Side-chain changes in a minibinder against a Burkholderiaceae Fis family transcriptional regulator

Target sequence: MVRVAFLRDLSLEGHLALAVLRSGHGTAETMVSLLQMLYLTYFMLGTACPEADVALFREAETVLDSSISAAAQGHGWQVSTEQTVTVGLVASRYDEVLGSVPKYRYIESCDRLCRFFHSAATSPLPDSQLLRRK

Starting binder sequence: MSEKERIFQPLKILDEAFAKSESKELVQETVDLYKELRAVKRAGTSDAPRSKDEIFEKFLNILARLEAAQ

The predicted pose of the binder on its target:
């Protein structure tokens, strides 16, 4: 099991990033925190990941991608409160999964995240909407 | 209530309380706290438990003030 203080700090980063985004003060760094939370949750669930969770992760990924696209067009990192509800559900799921997985699963998931970022892949999620944009 | 639930519960309360707050001061403090946490992470590979404990205490202070404004 991962130490409680370590879990606390991981969860705090995700929830603070969400609050920053909701306030209109998001940045690229904010998006990194939220995408890391999203993809780590997916990786930690592994092959047992229920389809409802995958669908949630796809939706949240699309919300974050829309915010990134808006910023790239000079419109800032804005999202509506309604749009961030999905990201909030991911943060809650992240807390649950962090609390239930053994440390080796967390470490393996970090390794998968690192490999994903060094790959040419656009998304690790099956049927990701981002794949349609390539 | 498990020890893990006690840690995560204030963070869930933040999501709800922050959505209702219009205090620019508390919003800015929250943004600054996020930046502080990111800076602690960037500064070293060594665990800095005291700095992270202090950041969590600041979070609890912000949360208490958000809840008081409800």
């Amino acid at each position: 099991m991962v130490r409680v203080a370590f879990l606390r700090d991981l969860s705090l980063e995700g929830h603070l990033a969400l609050a920053v985004l909701r306030s209109g003060h998001g940045t690229a760094e904010t998006m990194v925190s939220l995408l890391q939370m999203l993809y780590l949750t997916y990786f930690m669930l592994g092959t047992a990941c229920p389809e409802a969770d995958v669908a949630l992760f796809r939706e949240a990924e699309t919300v974050l991608d829309s915010s990134i696209s808006a910023a790239a067009q000079g419109h800032g990192w804005q999202v509506s409160t309604e749009q961030t509800v999905t990201v909030g559900l991911v943060a809650s799921r992240y807390d649950e999964v962090l609390g239930s997985v053994p440390k080796y699963r967390y470490i393996e998931s970090c390794d998968r995240l690192c490999r994903f970022f060094h790959s040419a892949a656009t998304s690790p999620l099956p049927d990701s909407q981002l794949l349609r944009r390539k | 209530m498990s020890e893990k639930e006690r840690i995560f519960q204030p963070l869930k309360i933040l999501d709800e309380a922050f959505a209702k707050s219009e205090s620019k001061e508390l919003v800015q403090e929250t943004v600054d706290l996020y930046k502080e946490l990111r800076a602690v992470k960037r500064a070293g590979t060594s665990d800095a438990p005291r700095s992270k404990d202090e950041i969590f205490e600041k979070f609890l202070n912000i949360l208490a003030r958000l809840e008081a404004a409800q």

The site on this Fis family regulator was mostly helical, running from Val4 to Ser33 and including Asp95 and Gly99. It combined nonpolar residues, such as Leu12 and Leu16, with charged ones, such as Arg8, Glu13 and Glu29. The 70-residue binder met it with three helices. All structures and binding outcomes here were predicted by computation, and none came from an assay.

1. This mutant changed binder lysine 4 to leucine and valine 27 to threonine. Lys4, in helix 1, had touched target Leu7 and Gly99, hydrogen-bonding to the latter's backbone. Val27, in helix 2, had grazed target Ser23 and His25. With both changes adopted, the target was predicted to be held more tightly. Leu4 lay against target Val4 and Leu7, while Thr27 stayed peripheral. A better nonpolar match may have helped, though neither change was tested alone. Both were carried forward.

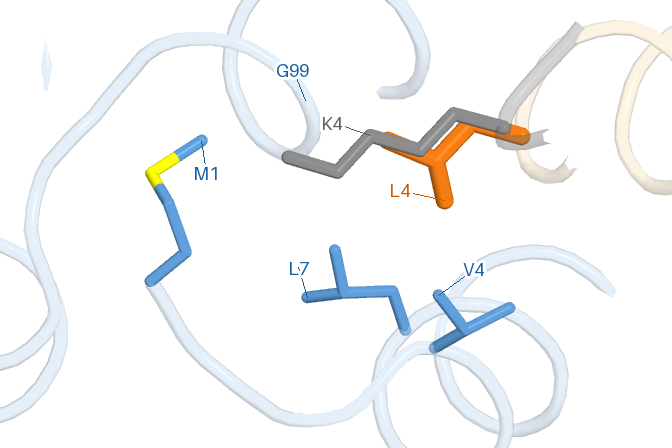
Lysine 4 to leucine, with the old side chain gray, the new one orange, and target Met1, Val4, Leu7 and Gly99 blue. These views use one predicted model apiece and draw its polar contacts as dashes; the discussion ignores those that don't recur across predictions.

2. Binder leucine 11 was changed to glutamine. From helix 1, Leu11 had rested against target Ser11, Leu12 and His15, its backbone hydrogen-bonding to that histidine. The change left the computed hold far looser than the running best's. Gln11 could not be placed reliably, so a cost for burying its polar amide was only a conjecture.

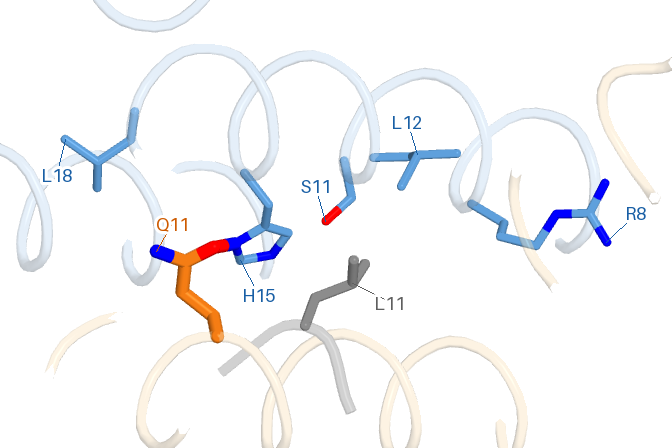
Leucine 11 to glutamine, near target Ser11, Leu12 and His15.

3. Binder isoleucine 7, which touched target Arg8 from helix 1, was changed to valine. Carrying this change, the mutant was expected to bind much like the running best. Val7 reached target Val4 and Arg8, suggesting that a smaller branched side chain sufficed. Ile7 was retained.

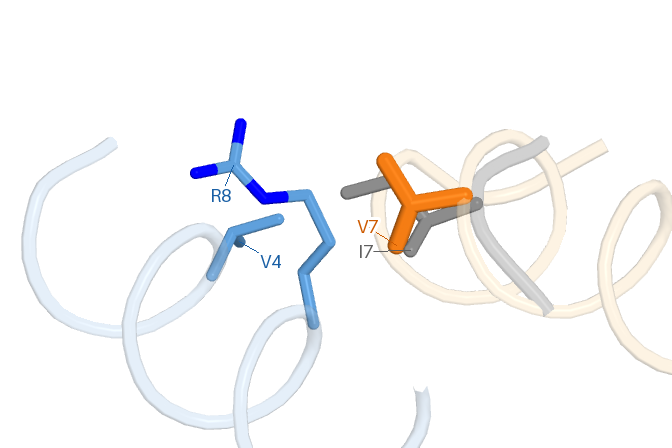
Isoleucine 7 to valine, beside target Val4 and Arg8.

4. Binder phenylalanine 8 was changed to lysine. Its ring, on helix 1, had covered target Leu7, Ser11 and Asp95. The modeled complex suggested looser binding than for the running best. Lys8 contacted only target Asp95, hydrogen-bonding to its backbone, and binder Leu11 lost its bond to target His15. A flexible, charged chain probably replaced the ring's broad surface poorly.

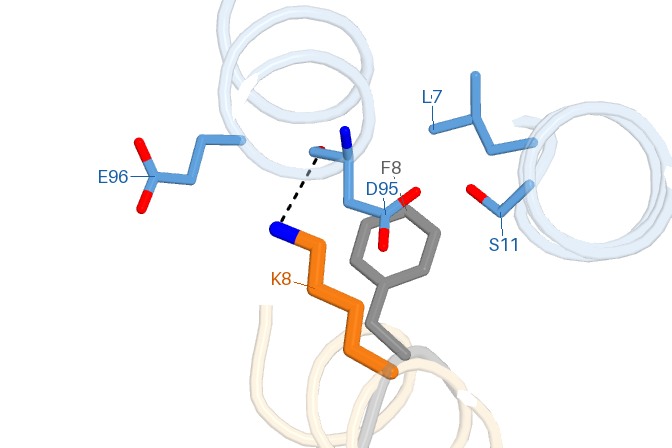
Phenylalanine 8 to lysine, with target Leu7, Ser11 and Asp95.

5. Binder leucine 11 was changed to alanine, shortening the side chain that met target Ser11, Leu12 and His15. With alanine in place, predicted binding was weaker than for the running best. Ala11 kept only target His15, and binder Leu4 lost contact with target Val4 and Leu7. Position 11 apparently needed more bulk.

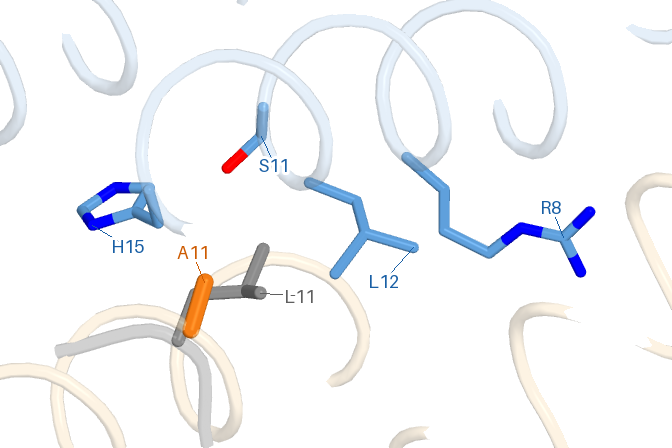
Leucine 11 to alanine, near target Ser11, Leu12 and His15.

6. Binder phenylalanine 59, which leaned on target Leu12 from helix 3, was changed to tyrosine. Were this adopted, the model indicated, the target would be held far more weakly than by the running best. Tyr59 still touched target Leu12, as binder Phe56 now did too. The contacts did not explain the drop.

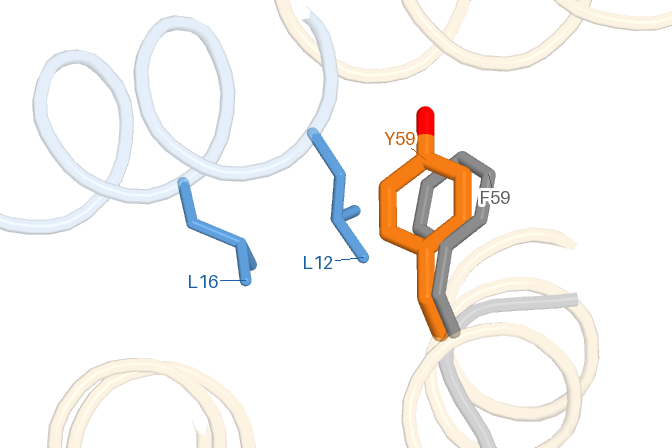
Phenylalanine 59 to tyrosine, beside target Leu12 and Leu16.

7. In binder helix 2, tyrosine 34 was changed to phenylalanine and leucine 37 to serine. Tyr34 had touched target Leu16, Ala17, Val20, Thr30 and Ser33, hydrogen-bonding to Ser33 and the backbones of Glu29 and Thr30. Leu37 had met target Leu12 and Glu13. The pair left the predicted hold far looser than the running best's. Phe34 kept the packing without the hydrogen bonds, and Ser37 only brushed target Glu13 and Leu16. The missing hydroxyl at 34, the lost bulk at 37, or both could have been responsible.

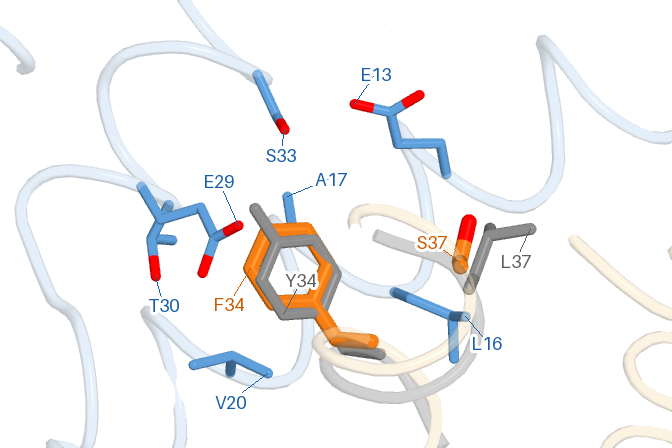
Tyrosine 34 to phenylalanine and leucine 37 to serine, with target Glu13, Leu16, Glu29, Thr30 and Ser33.

8. This mutant combined binder leucine 11 to alanine with phenylalanine 59 to tryptophan. Both old residues had touched target Leu12, and Leu11 had also met target Ser11 and His15. Carrying both changes, it was computed to be a far weaker binder than the running best. Ala11 touched only target His15, while Trp59 spanned target Leu12 and Leu16. Alanine alone had cost less, so the larger ring possibly added to the harm.

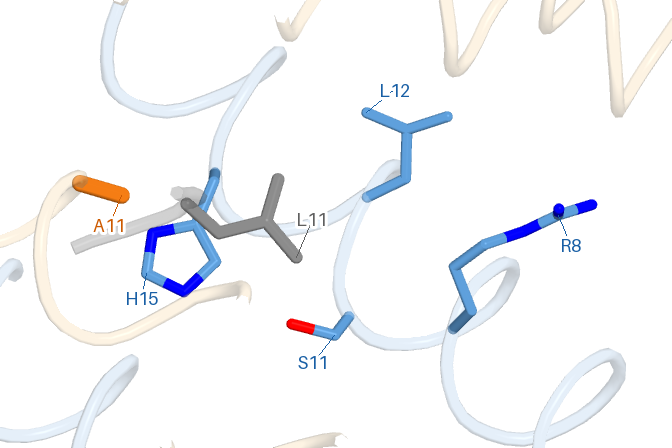
Leucine 11 to alanine, with target Arg8, Ser11, Leu12 and His15.

9. Binder tyrosine 34, with its hydrogen bonds to target Glu29, Thr30 and Ser33, was changed to arginine. The modeled complex suggested that this loosened binding versus the running best. Arg34 still met target Leu16, Ala17, Val20 and Ser33 but lacked the bonds to the target backbone. It formed a salt bridge with target Glu29, while binder Arg42 lost its own. Trading one bridge for another probably could not repay the loss of tyrosine's fit.

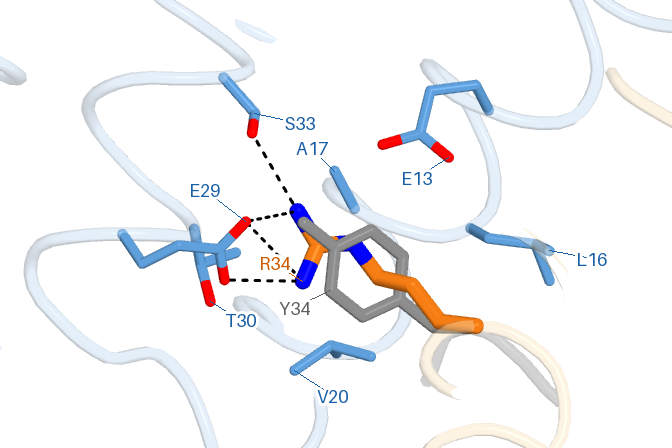
Tyrosine 34 to arginine, among target Leu16, Val20, Glu29 and Ser33.

10. Binder alanine 19, in helix 1 and without a lasting target contact, was changed to glutamate. With this change, the target was predicted to be held about as tightly as by the running best. Glu19 reached target Thr81, an outlying contact that seemed to add little. Ala19 stayed.

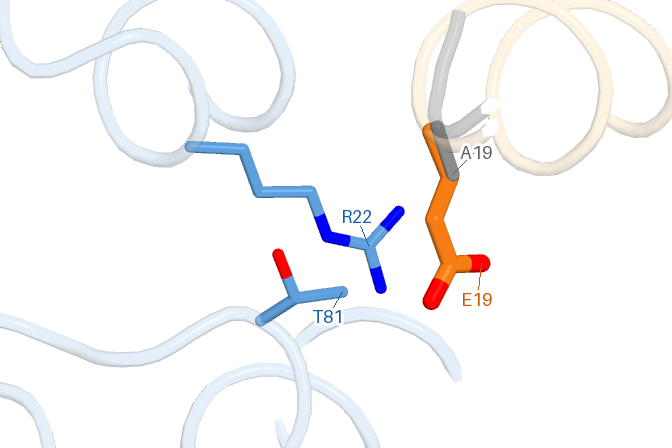
Alanine 19 to glutamate, near target Arg22 and Thr81.

11. Binder proline 10, also in helix 1 and without a consistent target partner, was changed to serine. This left the computed hold tighter than the running best's. Ser10 made no steady contact either, and binder Leu4 and Phe8 lost touch with target Val4 and Leu7, respectively. The contacts offered no explanation, but proline lacks the backbone amide hydrogen that helices use, so replacing it may have steadied helix 1. Ser10 was carried forward.

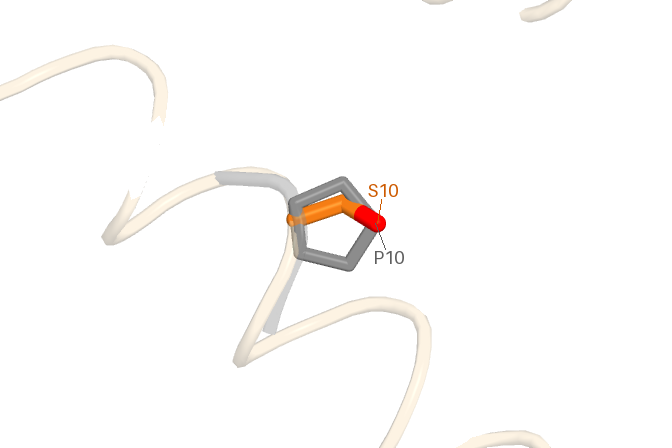
Proline 10 to serine, with no target residue near enough to draw.

12. Binder leucine 14, lying against target His15 from helix 1, was changed to phenylalanine. Carrying the ring, the mutant was predicted to be a stronger binder than the running best. Phe14 settled on target Leu16 and Ala19, although binder Leu11 lost its backbone bond to target His15. Covering this nonpolar patch likely outweighed that loss. Phe14 was carried forward.

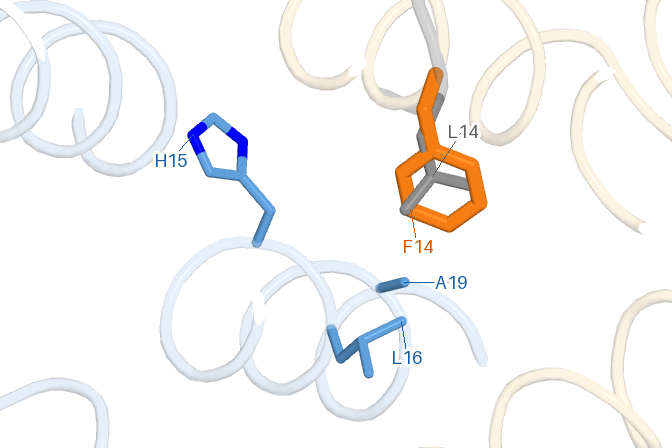
Leucine 14 to phenylalanine, beside target His15, Leu16 and Ala19.

13. Binder lysine 52, which touched target Asp9 from helix 3, was changed to histidine. The modeled complex suggested essentially unchanged binding versus the running best. His52 kept the contact, so a full positive charge seemed unnecessary there. Lys52 was retained.

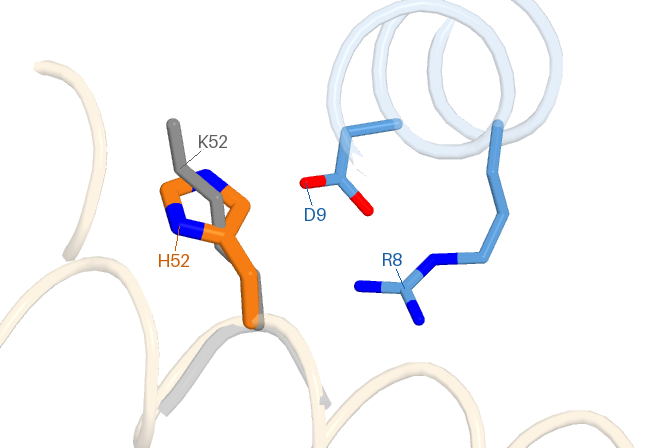
Lysine 52 to histidine, near target Arg8 and Asp9.

14. Binder leucine 11, still against target Ser11, Leu12 and His15, was changed to tyrosine. With tyrosine in place, predicted binding was about the same as for the running best. Tyr11 preserved those contacts and hydrogen-bonded to the backbone of target Arg8. Its ring presumably supplied the nonpolar bulk that alanine and glutamine lacked. Leu11 stayed.

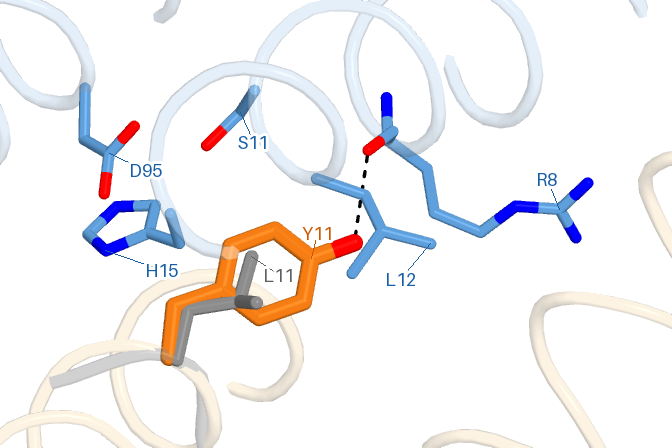
Leucine 11 to tyrosine, with target Arg8, Ser11, Leu12 and His15.

15. Binder valine 31, in helix 2 against the target's loop residue His25, was changed to asparagine. Were this adopted, the target would be expected to be held about as tightly as by the running best. Asn31 touched target Val20 and His25 and hydrogen-bonded to target Ser23. The new bond perhaps only repaid the cost of stripping water from the amide. Val31 was kept.

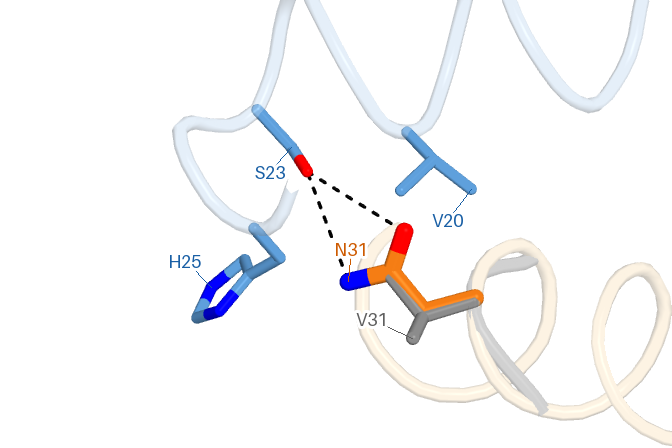
Valine 31 to asparagine, near target Val20, Ser23 and His25.

16. This mutant changed binder phenylalanine 8 to tyrosine and phenylalanine 59 to tyrosine. Phe8 had touched target Ser11 and Asp95, and Phe59 target Leu12. The pair left the predicted hold about level with the running best's. Both rings kept their partners, and Tyr8 hydrogen-bonded to the backbone of target Asp95, while binder Lys41 lost its bond to the backbone of target Asp9. Tyr59 had been very costly alone, so either Tyr8 or the intervening Ser10 and Phe14 may have offset it. Neither tyrosine was adopted.

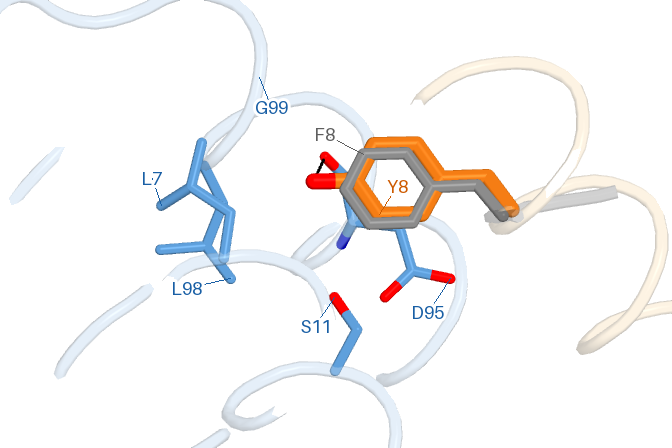
Phenylalanine 8 to tyrosine, with target Leu7, Ser11 and Asp95.

The best design overall was mutant 12, which carried Leu4, Ser10, Phe14 and Thr27. It was predicted to bind far better than the start, with a confidently modeled interface.

Final binder sequence: MSELERIFQSLKIFDEAFAKSESKELTQETVDLYKELRAVKRAGTSDAPRSKDEIFEKFLNILARLEAAQ

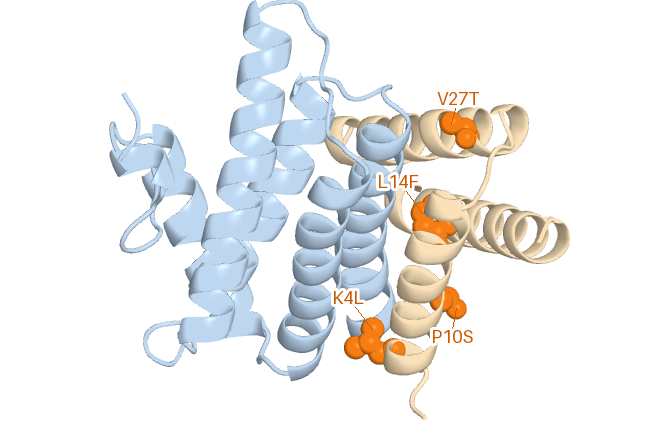
The whole final complex, with the target pale blue, the binder pale orange and the side chains that differ from the start as orange spheres.

Against this target, the predictions favored a substantial nonpolar face on binder helix 1: an aromatic ring at 8, leucine or tyrosine at 11, and phenylalanine at 14 over target Leu16 and Ala19. Isoleucine and valine both suited position 7, and serine was preferred to proline at 10. Leu4 was favored together with Thr27.

Elsewhere, the favored binder kept Tyr34 for both packing and hydrogen bonds, with Leu37 and Phe59 against target Leu12. Its Arg38, Lys41 and Arg42 formed salt bridges with the target's Glu13 and Glu29 patch, and its Asp53 paired with target Arg8, though none of these charges was varied.

The predictions argued against lysine at binder position 8, alanine or glutamine at 11, arginine at 34, and Phe34 combined with Ser37. Rings larger than phenylalanine at 59 were risky. Extra contacts from polar side chains at 19 and 31 brought no computed gain.